Client: My target is a Myxococcota protein containing a co-chaperone DjlA N-terminal domain: MDGSLRLLIGACIYVAFADRELDREERRVLVELIDKRVALPPGTVDRFIVEVLTEMALEEPLEWLREAAQDANLEATRDALVCAVEEARSHGVHQIERERVREVADALGFDAGDADALLGARG

My starting nanobody is: QVQLQESGGGLVQAGGSLRLSCAASGTTVYSNIVGWYRQAPGKEREFVAAIFPGGGTTYADSVKGRFTISRDNAKNTVYLQMNSLKPEDTAVYYCAVFRRSSLSRRPDVYWGQGTQVTVSS

Co-folded model of the target and the binder:
Amino acid sequence: MDGSLRLLIGACIYVAFADRELDREERRVLVELIDKRVALPPGTVDRFIVEVLTEMALEEPLEWLREAAQDANLEATRDALVCAVEEARSHGVHQIERERVREVADALGFDAGDADALLGARG
Amino acid sequence: QVQLQESGGGLVQAGGSLRLSCAASGTTVYSNIVGWYRQAPGKEREFVAAIFPGGGTTYADSVKGRFTISRDNAKNTVYLQMNSLKPEDTAVYYCAVFRRSSLSRRPDVYWGQGTQVTVSS
Repeated sequence: MDGSLRLLIGACIYVAFADRELDREERRVLVELIDKRVALPPGTVDRFIVEVLTEMALEEPLEWLREAAQDANLEATRDALVCAVEEARSHGVHQIERERVREVADALGFDAGDADALLGARG
Repeated sequence: QVQLQESGGGLVQAGGSLRLSCAASGTTVYSNIVGWYRQAPGKEREFVAAIFPGGGTTYADSVKGRFTISRDNAKNTVYLQMNSLKPEDTAVYYCAVFRRSSLSRRPDVYWGQGTQVTVSS
């Protein structure tokens, strides 16, 4: 699994767990967000979701994100943050989702203003 | 409290079959990702198969086509049907359920105690 993809999946999982379990609809949303950014063989996205989920469950999630960001370039970290914002919007952007996106932004080397601008942006 | 009980392991000749079971309590297998992992002596625990809410499945390349994960919601149990077994499949097999931790609102994983599978040549 490519380091950029690993980071993107982890950022989205971190936000997804803010207020709900990874149910059928949430899995569908995650797969869609990943598929539109990378082309992968059928079933590969699901395997990577489980692999990242396992790693994050065994470690401190924000430390995990910081380590994953070290293996990614600036474009990849920006894409991961944008993906996390899109994940947050699928829940409706409440206080908890906004807080999680800010935490992702911090772990990836962005400031809270970058997170807030993306969350407030239309489309 | 989530508890997982694996069963169905044992000694089998190469080419044989076994079915592992993972009975869950304190959670439902229908609404969570449930996976099978294995650990051979001196090696790290590795992914084998998982089943998602809604029934989607994924497999490690090394077992694809030979192993099938399934679940029985009425029994709250997940199965791993293992066919065409090889000596390389020898390991302790663990069931895992992935849950959201309500305290930290982050991914959490619960493990069973494992069941030994030994494939003789």

How does it sit?

Consultant: Every pose, gain and loss here is a computed estimate, not a measurement. Numbering is sequential along each chain, without an antibody scheme. The binder's Y37, F47, F52 and F98 cover the target helix bearing V50, L53 and T54, while CDR3 reaches the target's F17 and the loop after it. Each mutant is compared with the parent, the best design so far.

Client: Take R100K/S104F in CDR3. The binder's R100 hydrogen-bonds to the target's F17 and A18 backbone, and S104 to the backbone at the target's own R100. Does the mutant bind less or more avidly?

Consultant: Far less avidly, by prediction, with no reliable pose. Lysine may not reproduce arginine's hydrogen bonds, or phenylalanine may crowd its site.

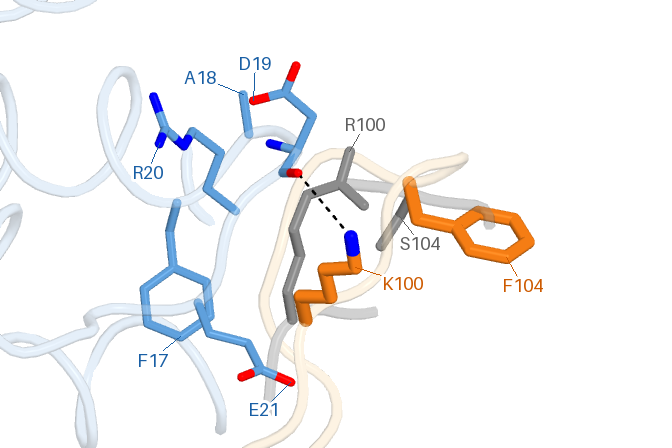
R100K/S104F beside target residues F17 to E21, with old side chains gray, new ones orange and the target blue. Each close-up shows one of several predicted models, with close polar atoms joined by dashes; the description keeps to bonds found in a majority of the models.

Client: CDR3's R99 forms a salt bridge with the target's E21. With R99N, is the complex more or less stable?

Consultant: Less stable in the model. Asparagine only grazes the target's F17, and this parent probably depends on the lost link to E21.

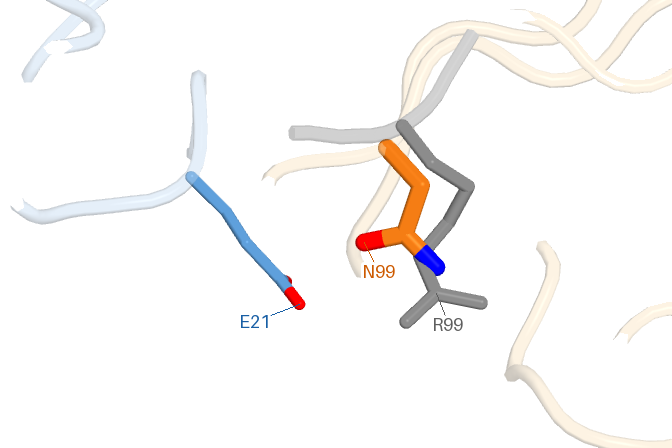
R99N with the target's E21.

Client: CDR1's Y30 just brushes the target's R24. Does Y30V help or harm?

Consultant: Neither, computationally. Valine makes no lasting contact, and the ring apparently contributes little.

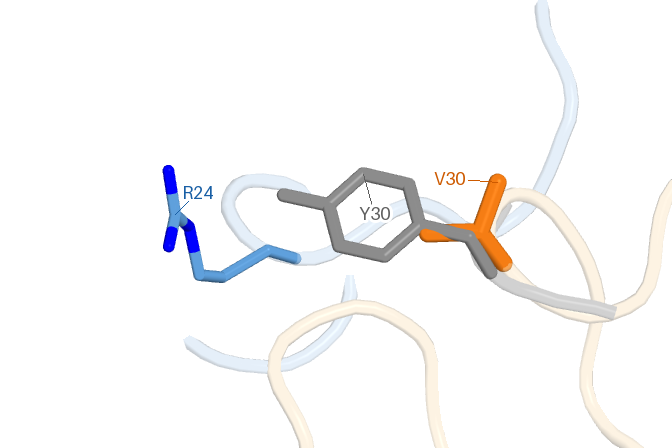
Y30V with the target's R24.

Client: G54S/R100Q changes a CDR2 glycine skimming the target's R24, and the arginine lying along target residues F17 to E21. Which binds more tightly, mutant or parent?

Consultant: The parent, by a wide predicted margin. The mutant finds no dependable pose. Glutamine may grip that loop poorly, though serine could also be responsible.

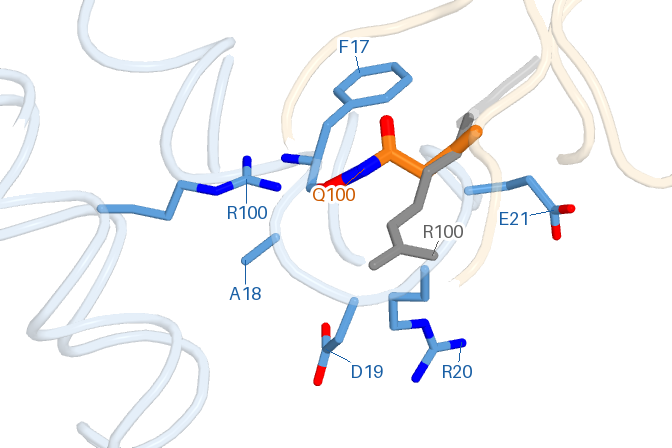
R100Q with target residues F17 to E21 and R100.

Client: CDR1's N32 hardly reaches the target's E21. What's N32H likely to do to binding?

Consultant: Likely enhance it, so it enters the parent. Histidine rests against E21 and hydrogen-bonds to it, while the binder's R99 loses its salt bridge. The ring seems to take over as the carboxylate's partner.

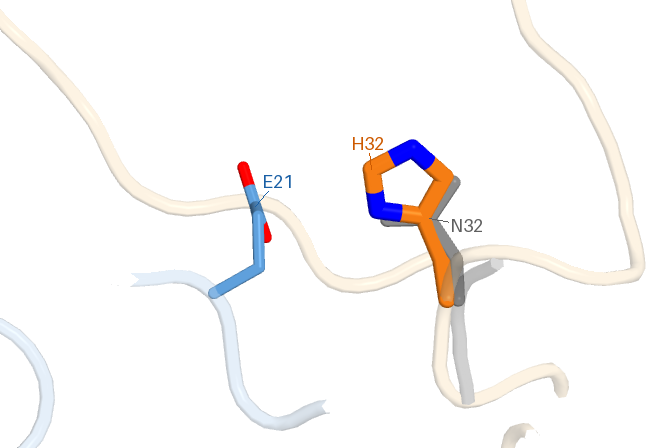
N32H with the target's E21.

Client: In CDR2, F52 lies against the target's R27, D46, I49 and V50, and P53 against its D23. What's the likely effect of F52W/P53Y?

Consultant: Likely a large loss in binding, without a credible pose. The larger rings may not fit, or the loop may need proline's rigidity.

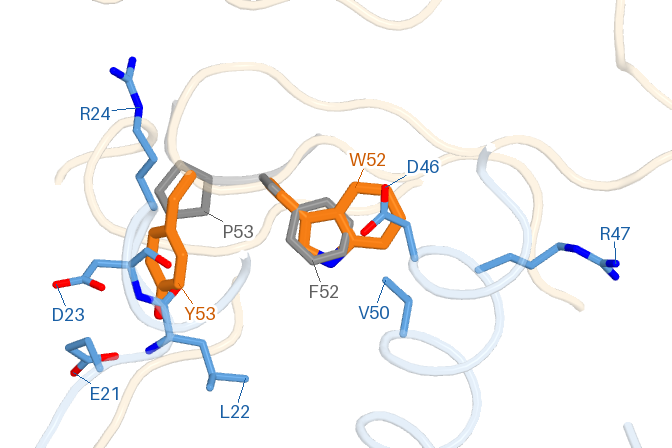
F52W/P53Y laid onto the parent's pose, with target residues including L22, D23, D46 and V50.

Client: P53W/P107Y replaces that proline beside the target's D23, and a CDR3 proline touching its F17, L53, M56 and A57. Less or more avid?

Consultant: Far less avid, the prediction says, with no trustworthy pose. Either aromatic could overfill its site or reshape its loop.

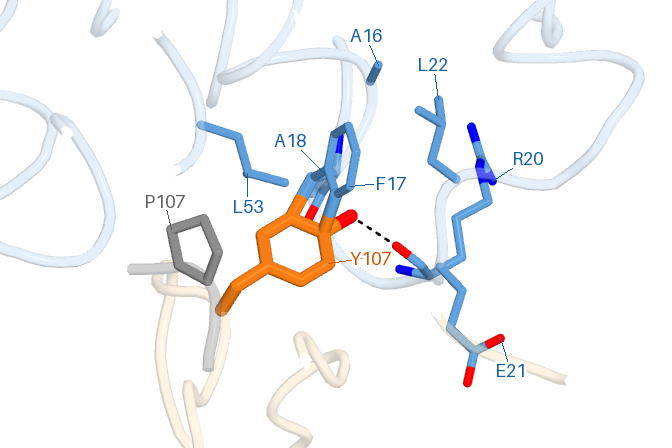
P107Y with target residues including F17, A18 and L53.

Client: P107W/V109R changes the same CDR3 proline and a valine resting on the target's A57. Is that complex more or less stable?

Consultant: Much less stable, as modelled. Tryptophan meets the target's I13, F17, L53 and M56, while arginine touches L58 and hydrogen-bonds to T54's backbone. Those contacts don't explain the drop; loop strain or charge on a nonpolar patch might.

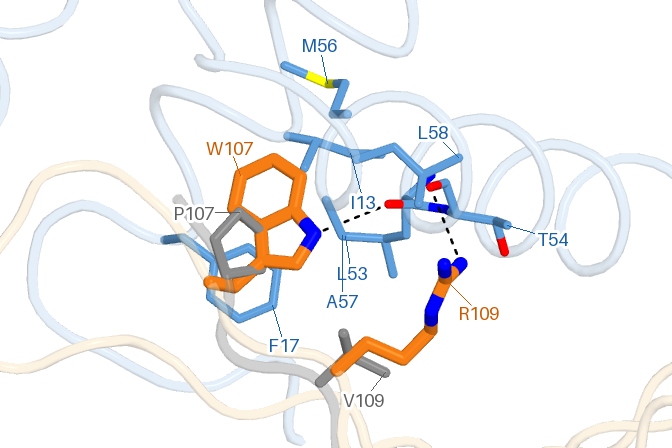
P107W/V109R with target residues including I13, F17, L53, T54 and L58.

Client: CDR2's G56 has no stable contact, while the binder's R100 lines the target loop around D19. Does G56V/R100Y help or harm?

Consultant: It's predicted to help, and both swaps are kept. Valine reaches the target's R27. Tyrosine lies along target residues F17 to E21, retaining hydrogen bonds to A18's backbone and E21. Broader packing may explain the gain, but neither swap can claim it alone.

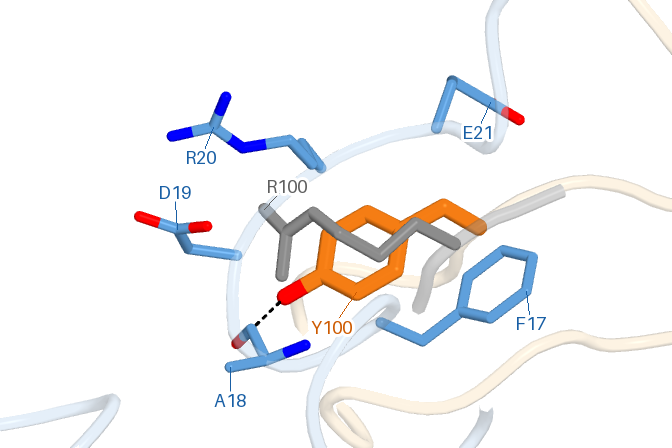
R100Y with target residues F17 to E21.

Client: Now V56 leans on the target's R27, and R99 scarcely touches its E21. Which binds more tightly, V56N/R99A or the parent?

Consultant: They look equivalent in the model, so the parent stays. Asparagine keeps the R27 contact and adds a hydrogen bond. Alanine still grazes E21, and the arginine seems dispensable with the binder's H32 present.

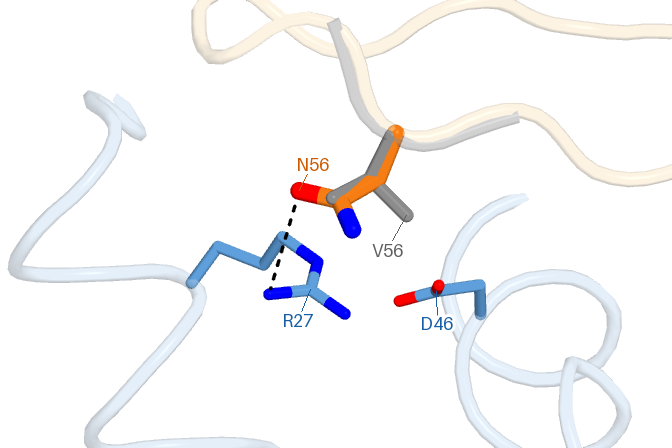
V56N with the target's R27 and D46.

Client: In CDR3, F98 contacts the target's L53, T54 and A57. R106 touches its P61 and hydrogen-bonds to the backbone of M56, A57 and E59. What's F98L/R106F likely to do?

Consultant: Likely enhance binding, and both join the parent. Leucine keeps only L53, but the new phenylalanine nestles among the target's I13, Y14, F17, L53, M56, A57 and P61. Covering that hydrophobic surface plausibly outweighs the lost hydrogen bonds, though the swaps come together.

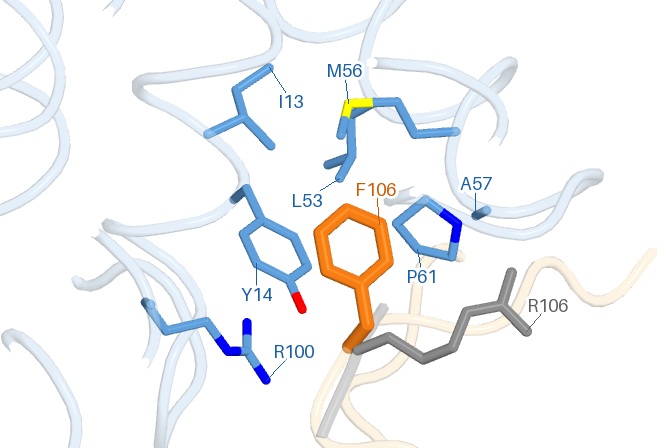
R106F with target residues including I13, Y14, L53, M56 and P61.

Client: The binder's Y100 hydrogen-bonds to the target's A18 backbone and lies along that loop. What's the likely effect of Y100F?

Consultant: Likely no real change. The A18 bond goes, but the packing and the backbone bond to the target's E21 remain, suggesting the hydroxyl is optional.

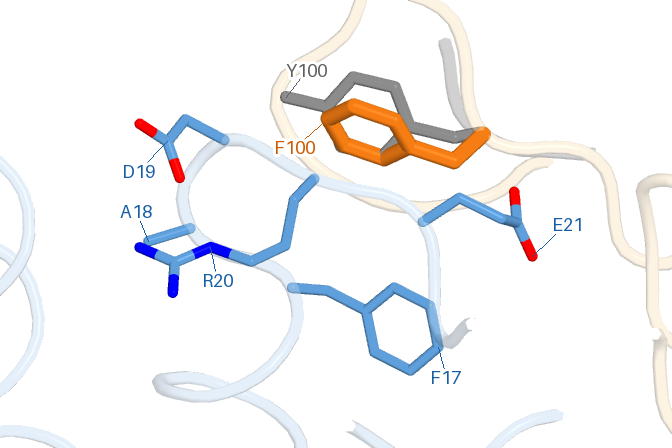
Y100F with target residues F17 to E21.

Client: CDR3's D108 has no consistent target contact. Does D108G bind less or more avidly?

Consultant: Equally avidly, by prediction. Glycine only brushes the target's A57, so the acid probably adds little.

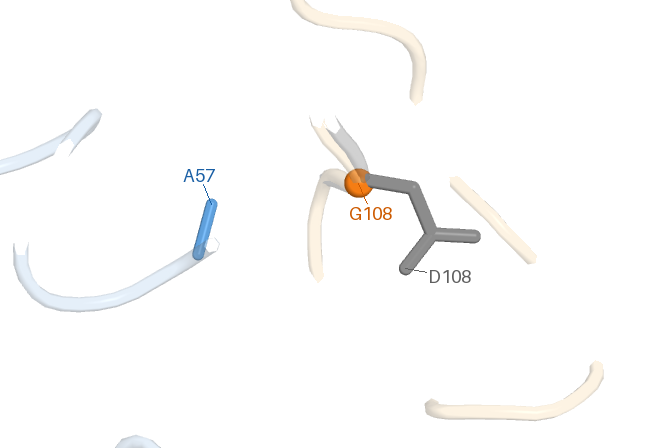
D108G with the target's A57.

Client: CDR3's R105 makes a backbone hydrogen bond with the target's R100, close to its like charge, and V109 touches the target's A57 and L58. With R105G/V109L, more or less stable?

Consultant: About equally stable, as computed. Glycine keeps the backbone bond and leucine keeps L58. Removing the charge brings no evident benefit in this pair.

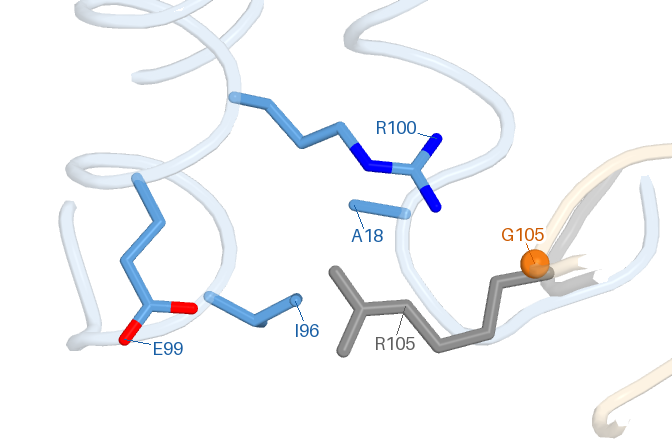
R105G with the target's A18, I96, E99 and R100.

Client: L98F/Y100R restores the starting residues where leucine touches the target's L53 and tyrosine covers its F17 to E21. Help or harm?

Consultant: Neither, in the prediction. Phenylalanine regains the target's T54 and A57. Arginine bonds to the F17 and A18 backbone, though near the target's positive R100. This hints that V56 and F106 account for the earlier paired gains, although these reversions could offset each other.

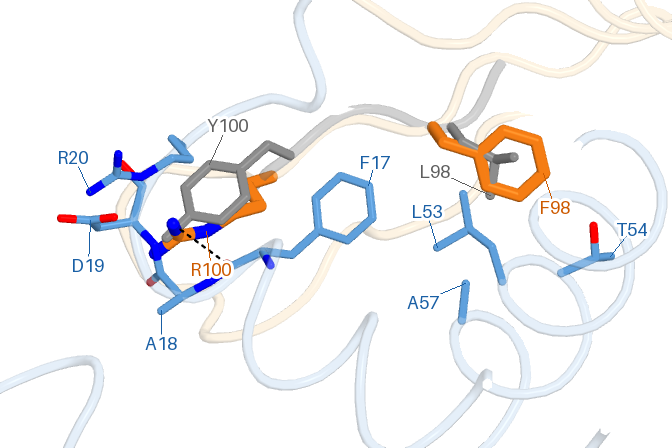
L98F/Y100R with target residues including F17, A18, L53, T54 and A57.

Client: The binder's F52 still sits against the target's R27, D46, I49 and V50. Which binds more tightly, F52Y or the parent?

Consultant: Neither; their modelled binding is similar. Tyrosine trades the target's I49 for L22 and hydrogen-bonds to D46's backbone. There seems to be room for a hydroxyl, but no reward.

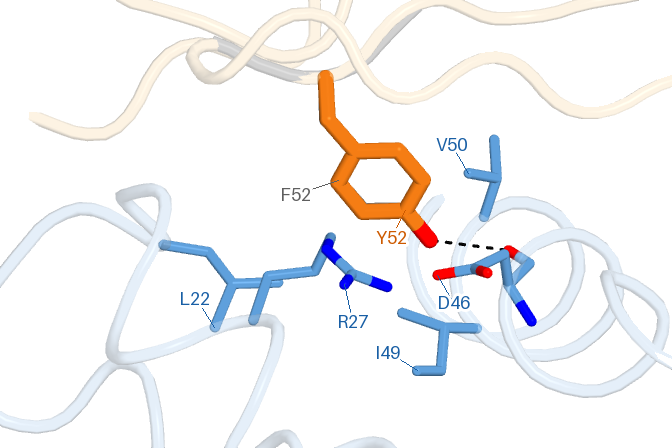
F52Y with the target's L22, R27, D46, I49 and V50.

Client: Which design is best overall?

Consultant: N32H/G56V/F98L/R100Y/R106F, predicted to bind far better than the start, with a confidently modelled interface: QVQLQESGGGLVQAGGSLRLSCAASGTTVYSHIVGWYRQAPGKEREFVAAIFPGGVTTYADSVKGRFTISRDNAKNTVYLQMNSLKPEDTAVYYCAVLRYSSLSRFPDVYWGQGTQVTVSS

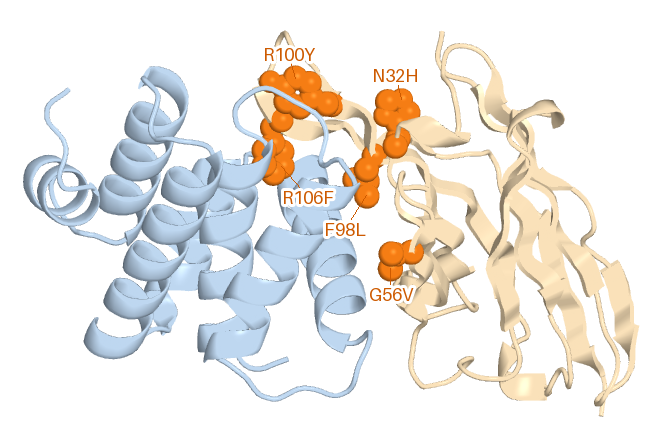
The final complex, with the target pale blue, the binder pale orange and changed side chains as orange spheres.

Client: What does this target want from a binder?

Consultant: The predictions favor hydrophobic cover with polar anchors. The binder's F106 and P107 cover the patch around the target's F17 and L53, with leucine or phenylalanine alongside at binder position 98. The binder's F47 and an aromatic at 52, phenylalanine or tyrosine, cover the target's V50. Its Y37 and T58 hydrogen-bond to the target's T54 and G43 backbone, respectively.

The target's E21 appears to want a polar partner, best supplied here by the binder's H32. Binder position 100 suits tyrosine, phenylalanine or arginine against the adjoining loop, and 56 suits valine or asparagine against the target's R27. Binder positions 30, 105 and 108 look tolerant.

The predictions argue against removing R99 without another partner for the target's E21. They also disfavor large aromatics replacing the binder's P53 or P107, and lysine or glutamine at its position 100, although those warnings all come from paired swaps.